Side-chain changes in a nanobody against an Xre/MbcA/ParS-like antitoxin

A phenylalanine on a loop, next to a proline, is the landmark of this site on the antitoxin Xre/MbcA/ParS-like toxin-binding domain-containing protein from Marinobacteraceae. Nearby helices add hydrophobic, acidic and basic side chains. The binder is a nanobody, and its variants are taken here step by step. All structures and outcomes are predictions from a model, and none has been tested at the bench.

Target sequence: MPDQTEPNNTGVPESGDVNFPGQQSLSELKSVVWSEALDLFEGNEKEAREWMSRNRPFLGNMAPEDMLDSHENIHRLRCFIQQIQRGVLP

Starting nanobody: DVQLVESGGGLVQPGGSLRLSCAASGFTIDDYEMGWFRQAPGKEREFIGSINSIGGSTFYAVSEKGRFTISRDNSKNTLYLQMNSLRPEDTAVYYCAAQKNNPGSDLLYWGQGTLVTVSS

The predicted pose of the binder on its target:
Amino acid sequence: MPDQTEPNNTGVPESGDVNFPGQQSLSELKSVVWSEALDLFEGNEKEAREWMSRNRPFLGNMAPEDMLDSHENIHRLRCFIQQIQRGVLP
Amino acid sequence: DVQLVESGGGLVQPGGSLRLSCAASGFTIDDYEMGWFRQAPGKEREFIGSINSIGGSTFYAVSEKGRFTISRDNSKNTLYLQMNSLRPEDTAVYYCAAQKNNPGSDLLYWGQGTLVTVSS
């Protein structure tokens, strides 16, 4: 009966969040958000960083960079970016 | 020439309901994220929620368990706020706003507000 032995007890590096199956980690989603913000400015990092740093009324007076703390906030921010992308294309 | 005009405010008893409207003129709301804000006496203006132009997804910052519902009707160029189960602390001037963020600039319009008073 006792054949369950843990062959590896190495600690797993801690992340800032617990992931469900199929869900991207906060670290992965932060990278996605920064890529999407950079795309708004056609690769201009300075403009993307400035955009990410400004408080916005429609984000509850938070800056986008301060919304990278949870899946819920990131989802809201990505929807906000998607709204802007609709207005960018000629 | 651009204008947002809120209407539907007034006096309502606690537990009551009101539906606010925000009519846009001088532009069409189709491409704008639309939002509701309020300002109670002596307080800063606070974000209530918004509805995006793509798919009509909503976000609520102050809504308590579905008491407030935001909707839009692009054919009437109008934004709505349905408020149910109103409480005295919901007394405020309610503002609508329209936002279109272009890279490198922000375009933001505000309405002039409509007063909601929740009192016995």

Numbering is sequential along each chain and follows no antibody scheme. At the start, the target's F58 lies among binder residues E33, F37, F47, S50, A97, Q99 and L108. The binder's CDR2 loop meets the target's R76, Q83 and R86, while CDR3 reaches across to the target's L40 and F41. Each step changes the best nanobody so far, called the incumbent, and is judged against it.

The first step is K100->Y + P103->W in CDR3. K100 has no stable partner, whereas P103 rests against the target's L40, F41, I84 and V88. By the model, the variant is less likely to bind, and it is dropped. It cannot be placed reliably on the target. Tryptophan may be too large for the space that proline fills, although the tyrosine could also be responsible.

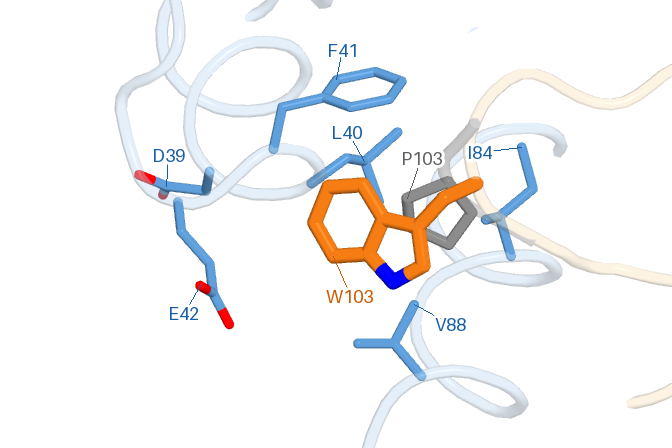
P103->W, laid onto the earlier design's pose, with the old side chain in gray, the new one in orange, and target residues including L40, F41, I84 and V88 in blue. Only one of the repeated predictions is pictured each time, with dashes for its possible hydrogen bonds; only those that persist from model to model count as bonds in the text.

Next comes G35->A + N52->S + I54->V. G35 in CDR1 grazes the target's F58, while in CDR2, N52 brushes the target's Q83 and I54 leans on its R86. The model rates this combination less likely to bind, so the incumbent stays. No dependable pose emerges, and the effect cannot be divided among the changes.

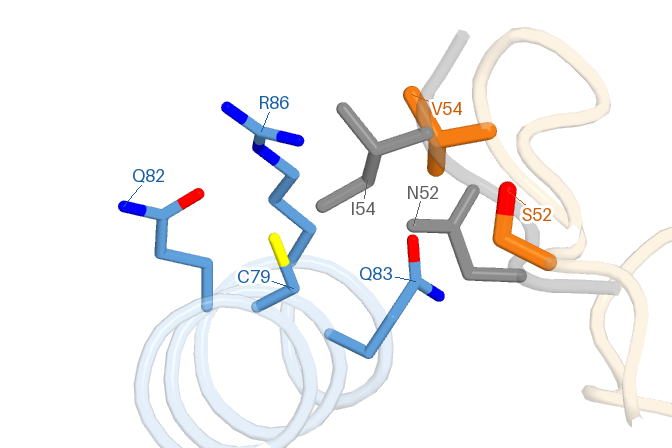
I54->V and N52->S, with the target's C79, Q82, Q83 and R86.

The third step makes G35->A alone, adding a methyl group at the edge of the target's F58. This variant is also less likely to bind, by the model, and its position is again uncertain. Glycine probably leaves room that the target's ring needs. The alanine could account for the previous result, though that does not clear its companions.

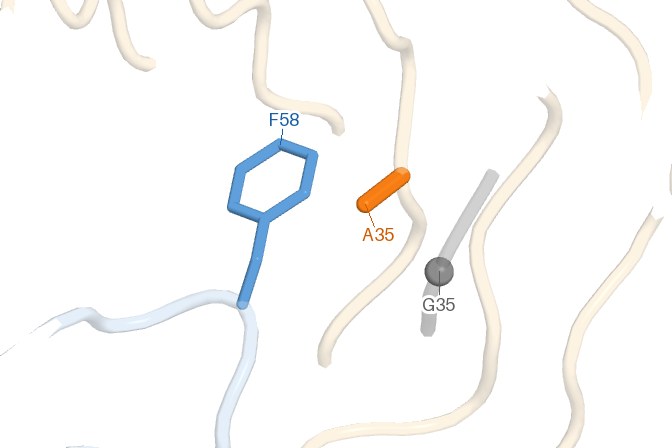
G35->A beside the target's F58.

E33->D shortens a CDR1 side chain that touches the target's F58 and Q83 and forms a salt bridge with its R76. The predicted likelihood of binding is about the same, and the change is not kept. D33 retains only the contact with F58, while the binder's N52 settles against Q83. The salt bridge seems to contribute little, or else the new contact offsets its loss.

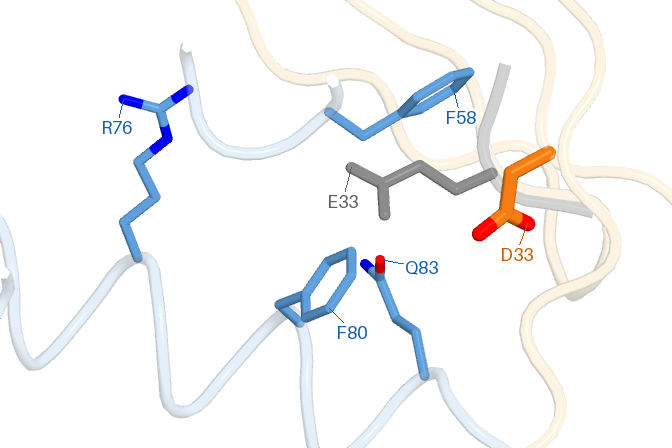
E33->D among the target's F58, R76, F80 and Q83.

G104->R puts a long, positive side chain in CDR3, where glycine only skims the target's F41. The model finds the variant more likely to bind, and it becomes the incumbent. R104 lies against F41 and forms salt bridges with the target's E42 and E47; elsewhere, the binder's N52 closes on the target's Q83. Arginine plausibly suits this spot because its hydrocarbon stem can cover the ring while its charged tip reaches the acids.

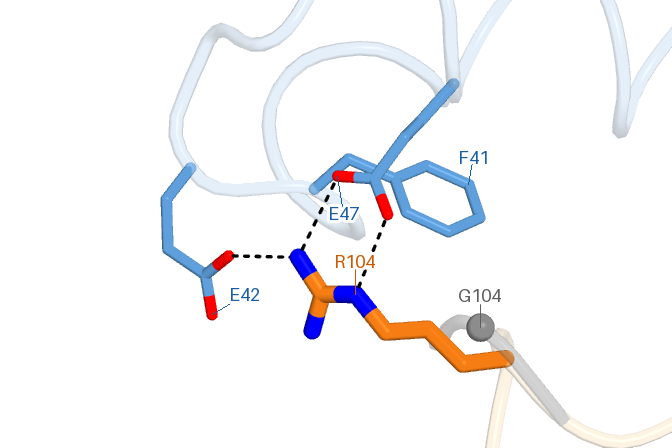
G104->R with the target's F41, E42 and E47.

R104->I exchanges that arginine, with its contacts to the target's F41, E42 and E47, for a branched hydrocarbon. Binding becomes less likely, by the model, and arginine stays. I104 finds no lasting partner, even in F41, which suggests that hydrophobicity cannot stand in for reach and charge.

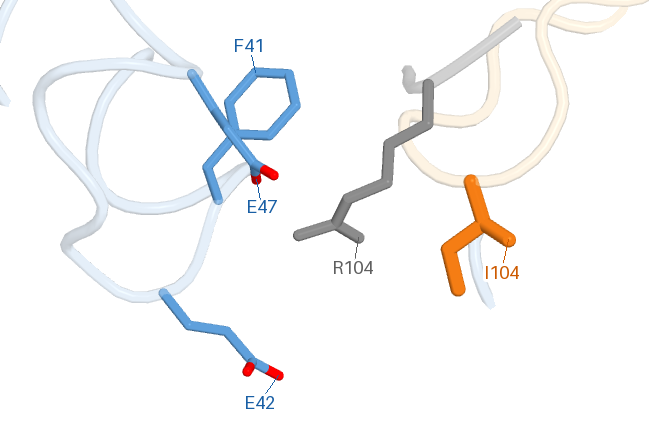
R104->I with the target's F41, E42 and E47.

The seventh step is F59->M + P103->Y + R104->Y. The binder's F59, in CDR2, lies against the target's R76, P103 occupies the hydrophobic patch around the target's F41 and I84, and R104 pairs with the neighboring glutamates. This variant is far less likely to bind, according to the model, and is discarded without a trustworthy pose to inspect. Lost charge at 104 and crowding at 103 are reasonable suspects, but neither is isolated here.

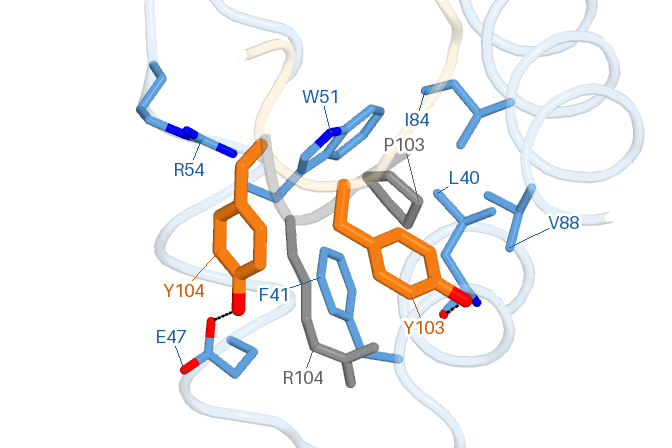
P103->Y and R104->Y, with target residues including L40, F41, E47, W51 and I84.

Q99->Y + D106->E + L108->F enlarges three CDR3 side chains. Q99 contacts the target's F58 and F80, D106 forms salt bridges with its R54 and R56, and L108 covers its P57 and F58. The model judges the result less likely to bind, and the incumbent stands. The new aromatic rings keep the same partners and add none, while E106 pairs with R56 but not R54. The missing bridge may matter, as may the extra bulk.

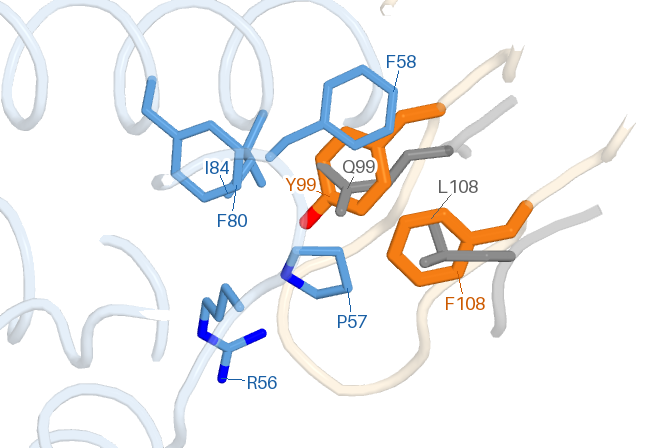
Q99->Y and L108->F, with the target's R56, P57, F58, F80 and I84.

P103->S puts a small polar residue in place of the proline that meets the target's L40, F41, I84 and V88. The variant is predicted to be less likely to bind, so proline remains. Serine makes only glancing contact with the target's L40, F41, W51 and I84, and the binder's R104 loses its bridge to the target's E42. Proline probably both fills the patch and stiffens the loop, helping to aim the adjacent arginine.

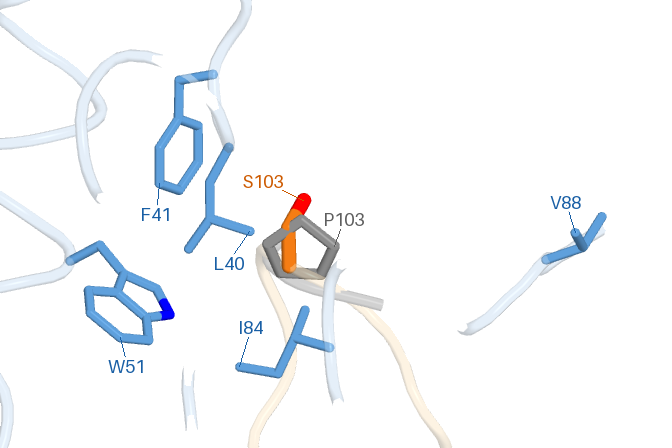
P103->S among the target's L40, F41, W51, I84 and V88.

The tenth step is E33->R + N52->S + S53->A. In the incumbent, E33 touches the target's F58, F80 and Q83, N52 rests on Q83, and S53 hydrogen-bonds to that same glutamine. By the model, the variant is more likely to bind, and all three changes are carried forward. R33 lies against F58 and F80, S52 stays with Q83, and A53 has no regular partner.

The surrounding contacts also rearrange. The binder's I54 moves from the target's R86 to G87, while binder residues S57 and F59 pick up the target's Q83 and L59, respectively. In CDR3, Q99 leaves the target's F80 and P103 leaves its V88. A better seating of CDR2 may explain the gain, but this step alone cannot assign it to any one change.

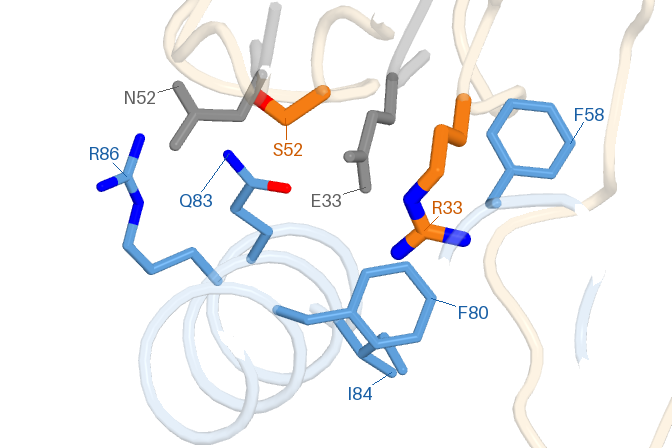
E33->R and N52->S, with the target's F58, F80, Q83, I84 and R86.

R33->E restores glutamate in place of the arginine lying on the target's F58 and F80. The model makes this variant less likely to bind, and R33 is retained. E33 touches only F58, and the new CDR2 contacts with the target's G87, Q83 and L59 disappear. Because the change is made alone, it shows that arginine contributes in this background, perhaps by spanning the aromatic rings in a way that positions CDR2.

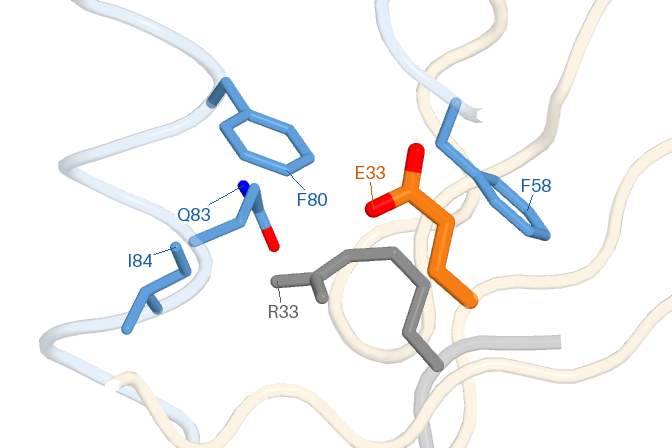
R33->E with the target's F58, F80, Q83 and I84.

G35->R + D106->N alters the glycine bordering the target's F58 and the aspartate that, in this incumbent, pairs with the target's R54. Binding is far less likely, by the model, and neither change is kept. The complex is too uncertain for contacts to be read. Arginine would presumably crowd a position where even alanine is unfavorable, and asparagine lacks the charge for a salt bridge, but their shares are unknown.

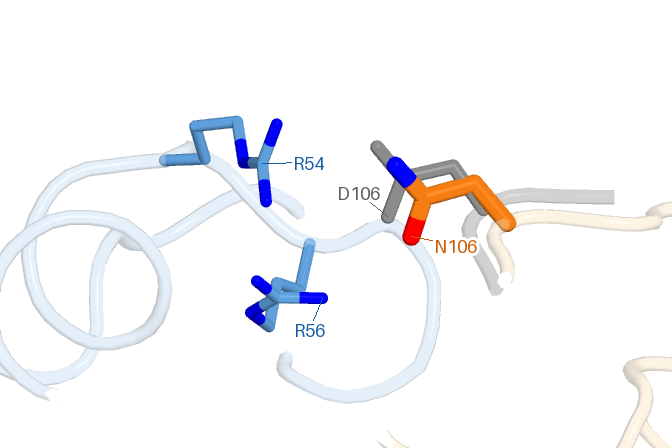
D106->N, laid onto the earlier design's pose, beside the target's R54 and R56.

Next is D30->S + R33->E + S57->I. D30 in CDR1 has no consistent contact, R33 covers the target's F58 and F80, and S57 touches the target's Q83 and makes a backbone hydrogen bond to it. The variant comes out less likely to bind in the model and is set aside. The nanobody shifts: I54 trades the target's G87 for R86, F59 trades the target's L59 for C79, and framework residue Y60 loses a backbone hydrogen bond to the target's R76. S30 remains free, and I57 scarcely reaches Q83. E33 still touches both rings, so arginine's advantage may lie more in how CDR2 sits, although the isoleucine could disturb that too.

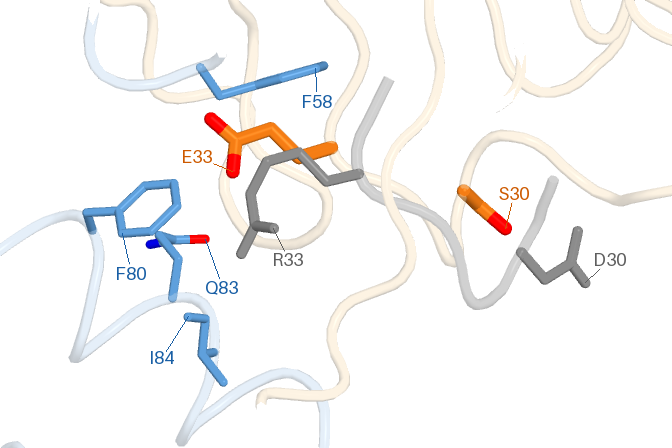
R33->E and D30->S, with the target's F58, F80, Q83 and I84.

F59->A removes the binder ring that lies against the target's L59 and R76. The model finds binding about as likely as before, and the incumbent keeps phenylalanine. A59 makes no sustained contact, and the binder's Y60 and V62 both release R76, while its R33 gains a hydrogen bond to the backbone of the target's F80. This edge of the interface appears dispensable, or at least easily compensated.

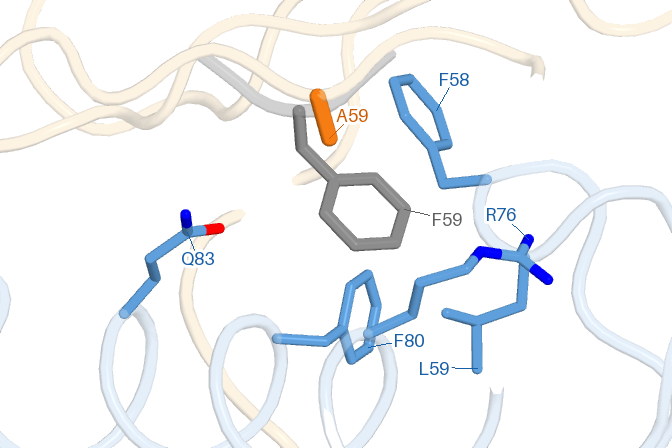
F59->A with the target's F58, L59, R76, F80 and Q83.

R104->T places a short, neutral side chain where arginine lies along the target's F41 and E47 and pairs with E42 and E47. By the model, this variant is far less likely to bind, and it is dropped. Threonine merely brushes F41, and the binder's S57, F59 and Y60 lose contacts with the target's Q83, L59 and R76, respectively. As with isoleucine, reach and charge are missing, and the wider losses suggest that R104 helps steady the whole nanobody on its site.

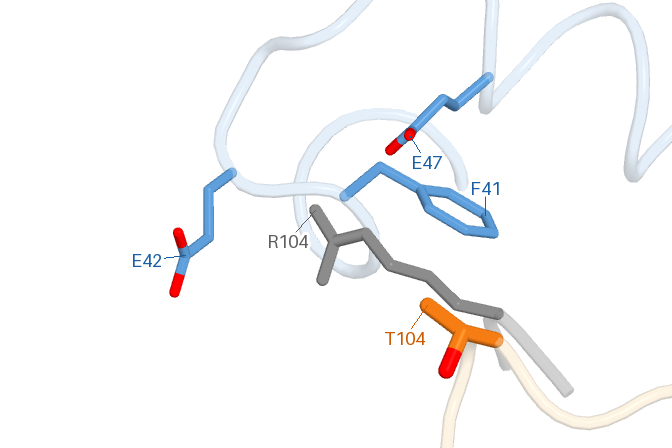
R104->T with the target's F41, E42 and E47.

S50->W replaces a small CDR2 residue that sits against the target's F58. The model rates the variant far less likely to bind, so serine stays. Tryptophan contacts the target's F58, F80 and Q83, and the binder's N101 gains a hydrogen bond to the backbone of Q83. However, binder residues I54, S57 and F59 come away from the target's G87, Q83 and L59. The large ring probably acts as a wedge, making its own contacts at the expense of the rest of the loop.

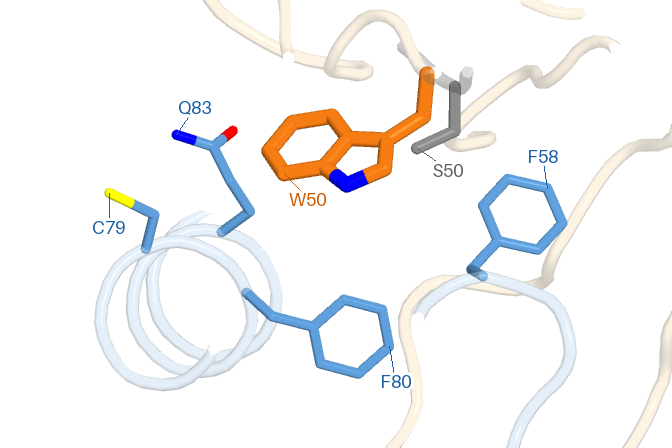
S50->W among the target's F58, C79, F80 and Q83.

A53->S + L108->I returns serine to a CDR2 position with no stable contact and reshapes the CDR3 leucine that touches the target's F58. The variant is more likely to bind, by the model, and takes over as incumbent. S53 lightly touches the target's G87, while I108 meets both its P57 and F58. Isoleucine's branching may fit that loop more closely, but the two changes are not tested separately.

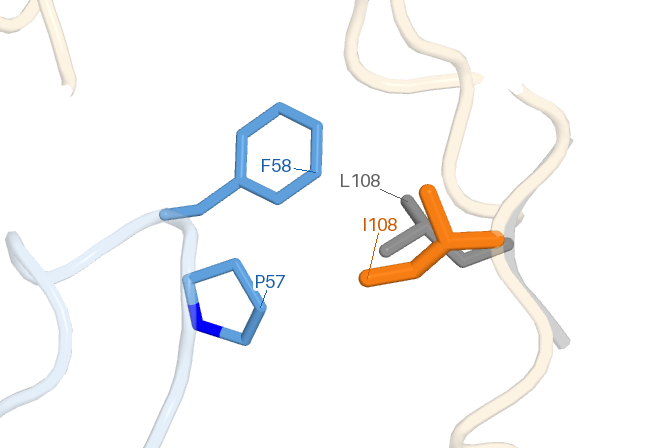
L108->I beside the target's P57 and F58.

This incumbent is the best design of the series. It differs from the start by E33->R + N52->S + G104->R + L108->I. Its interface is predicted with confidence, and by the model it is far more likely to bind than the starting nanobody.

Final nanobody: DVQLVESGGGLVQPGGSLRLSCAASGFTIDDYRMGWFRQAPGKEREFIGSISSIGGSTFYAVSEKGRFTISRDNSKNTLYLQMNSLRPEDTAVYYCAAQKNNPRSDLIYWGQGTLVTVSS

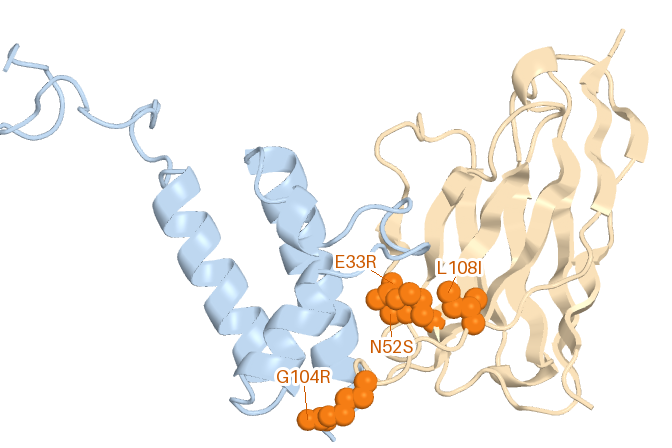
The whole final complex, with the target in pale blue, the binder in pale orange, and side chains that differ from the start as orange spheres.

The predictions favor a binder that encloses the target's F58 without crowding it. Framework residues F37 and F47, together with A97, Q99 and an aliphatic side chain at 108, line the space around that ring, while G35 and S50 stay small. Arginine is preferred to glutamate at binder position 33, where it ends up against the target's F58 and F80 and hydrogen-bonds to Q83. In CDR2, S52 and S57 also meet that glutamine, and the ring of F59 appears optional.

In CDR3, the predictions favor a compact proline at 103 against the target's F41 and I84, and a long, positive arginine at 104 for its F41, E42 and E47. Aspartate at 106 complements the target's R54 and R56, though it is never changed alone. The changes to avoid are added bulk at 35 or 50, serine and probably large aromatics at 103, and short, uncharged side chains at 104.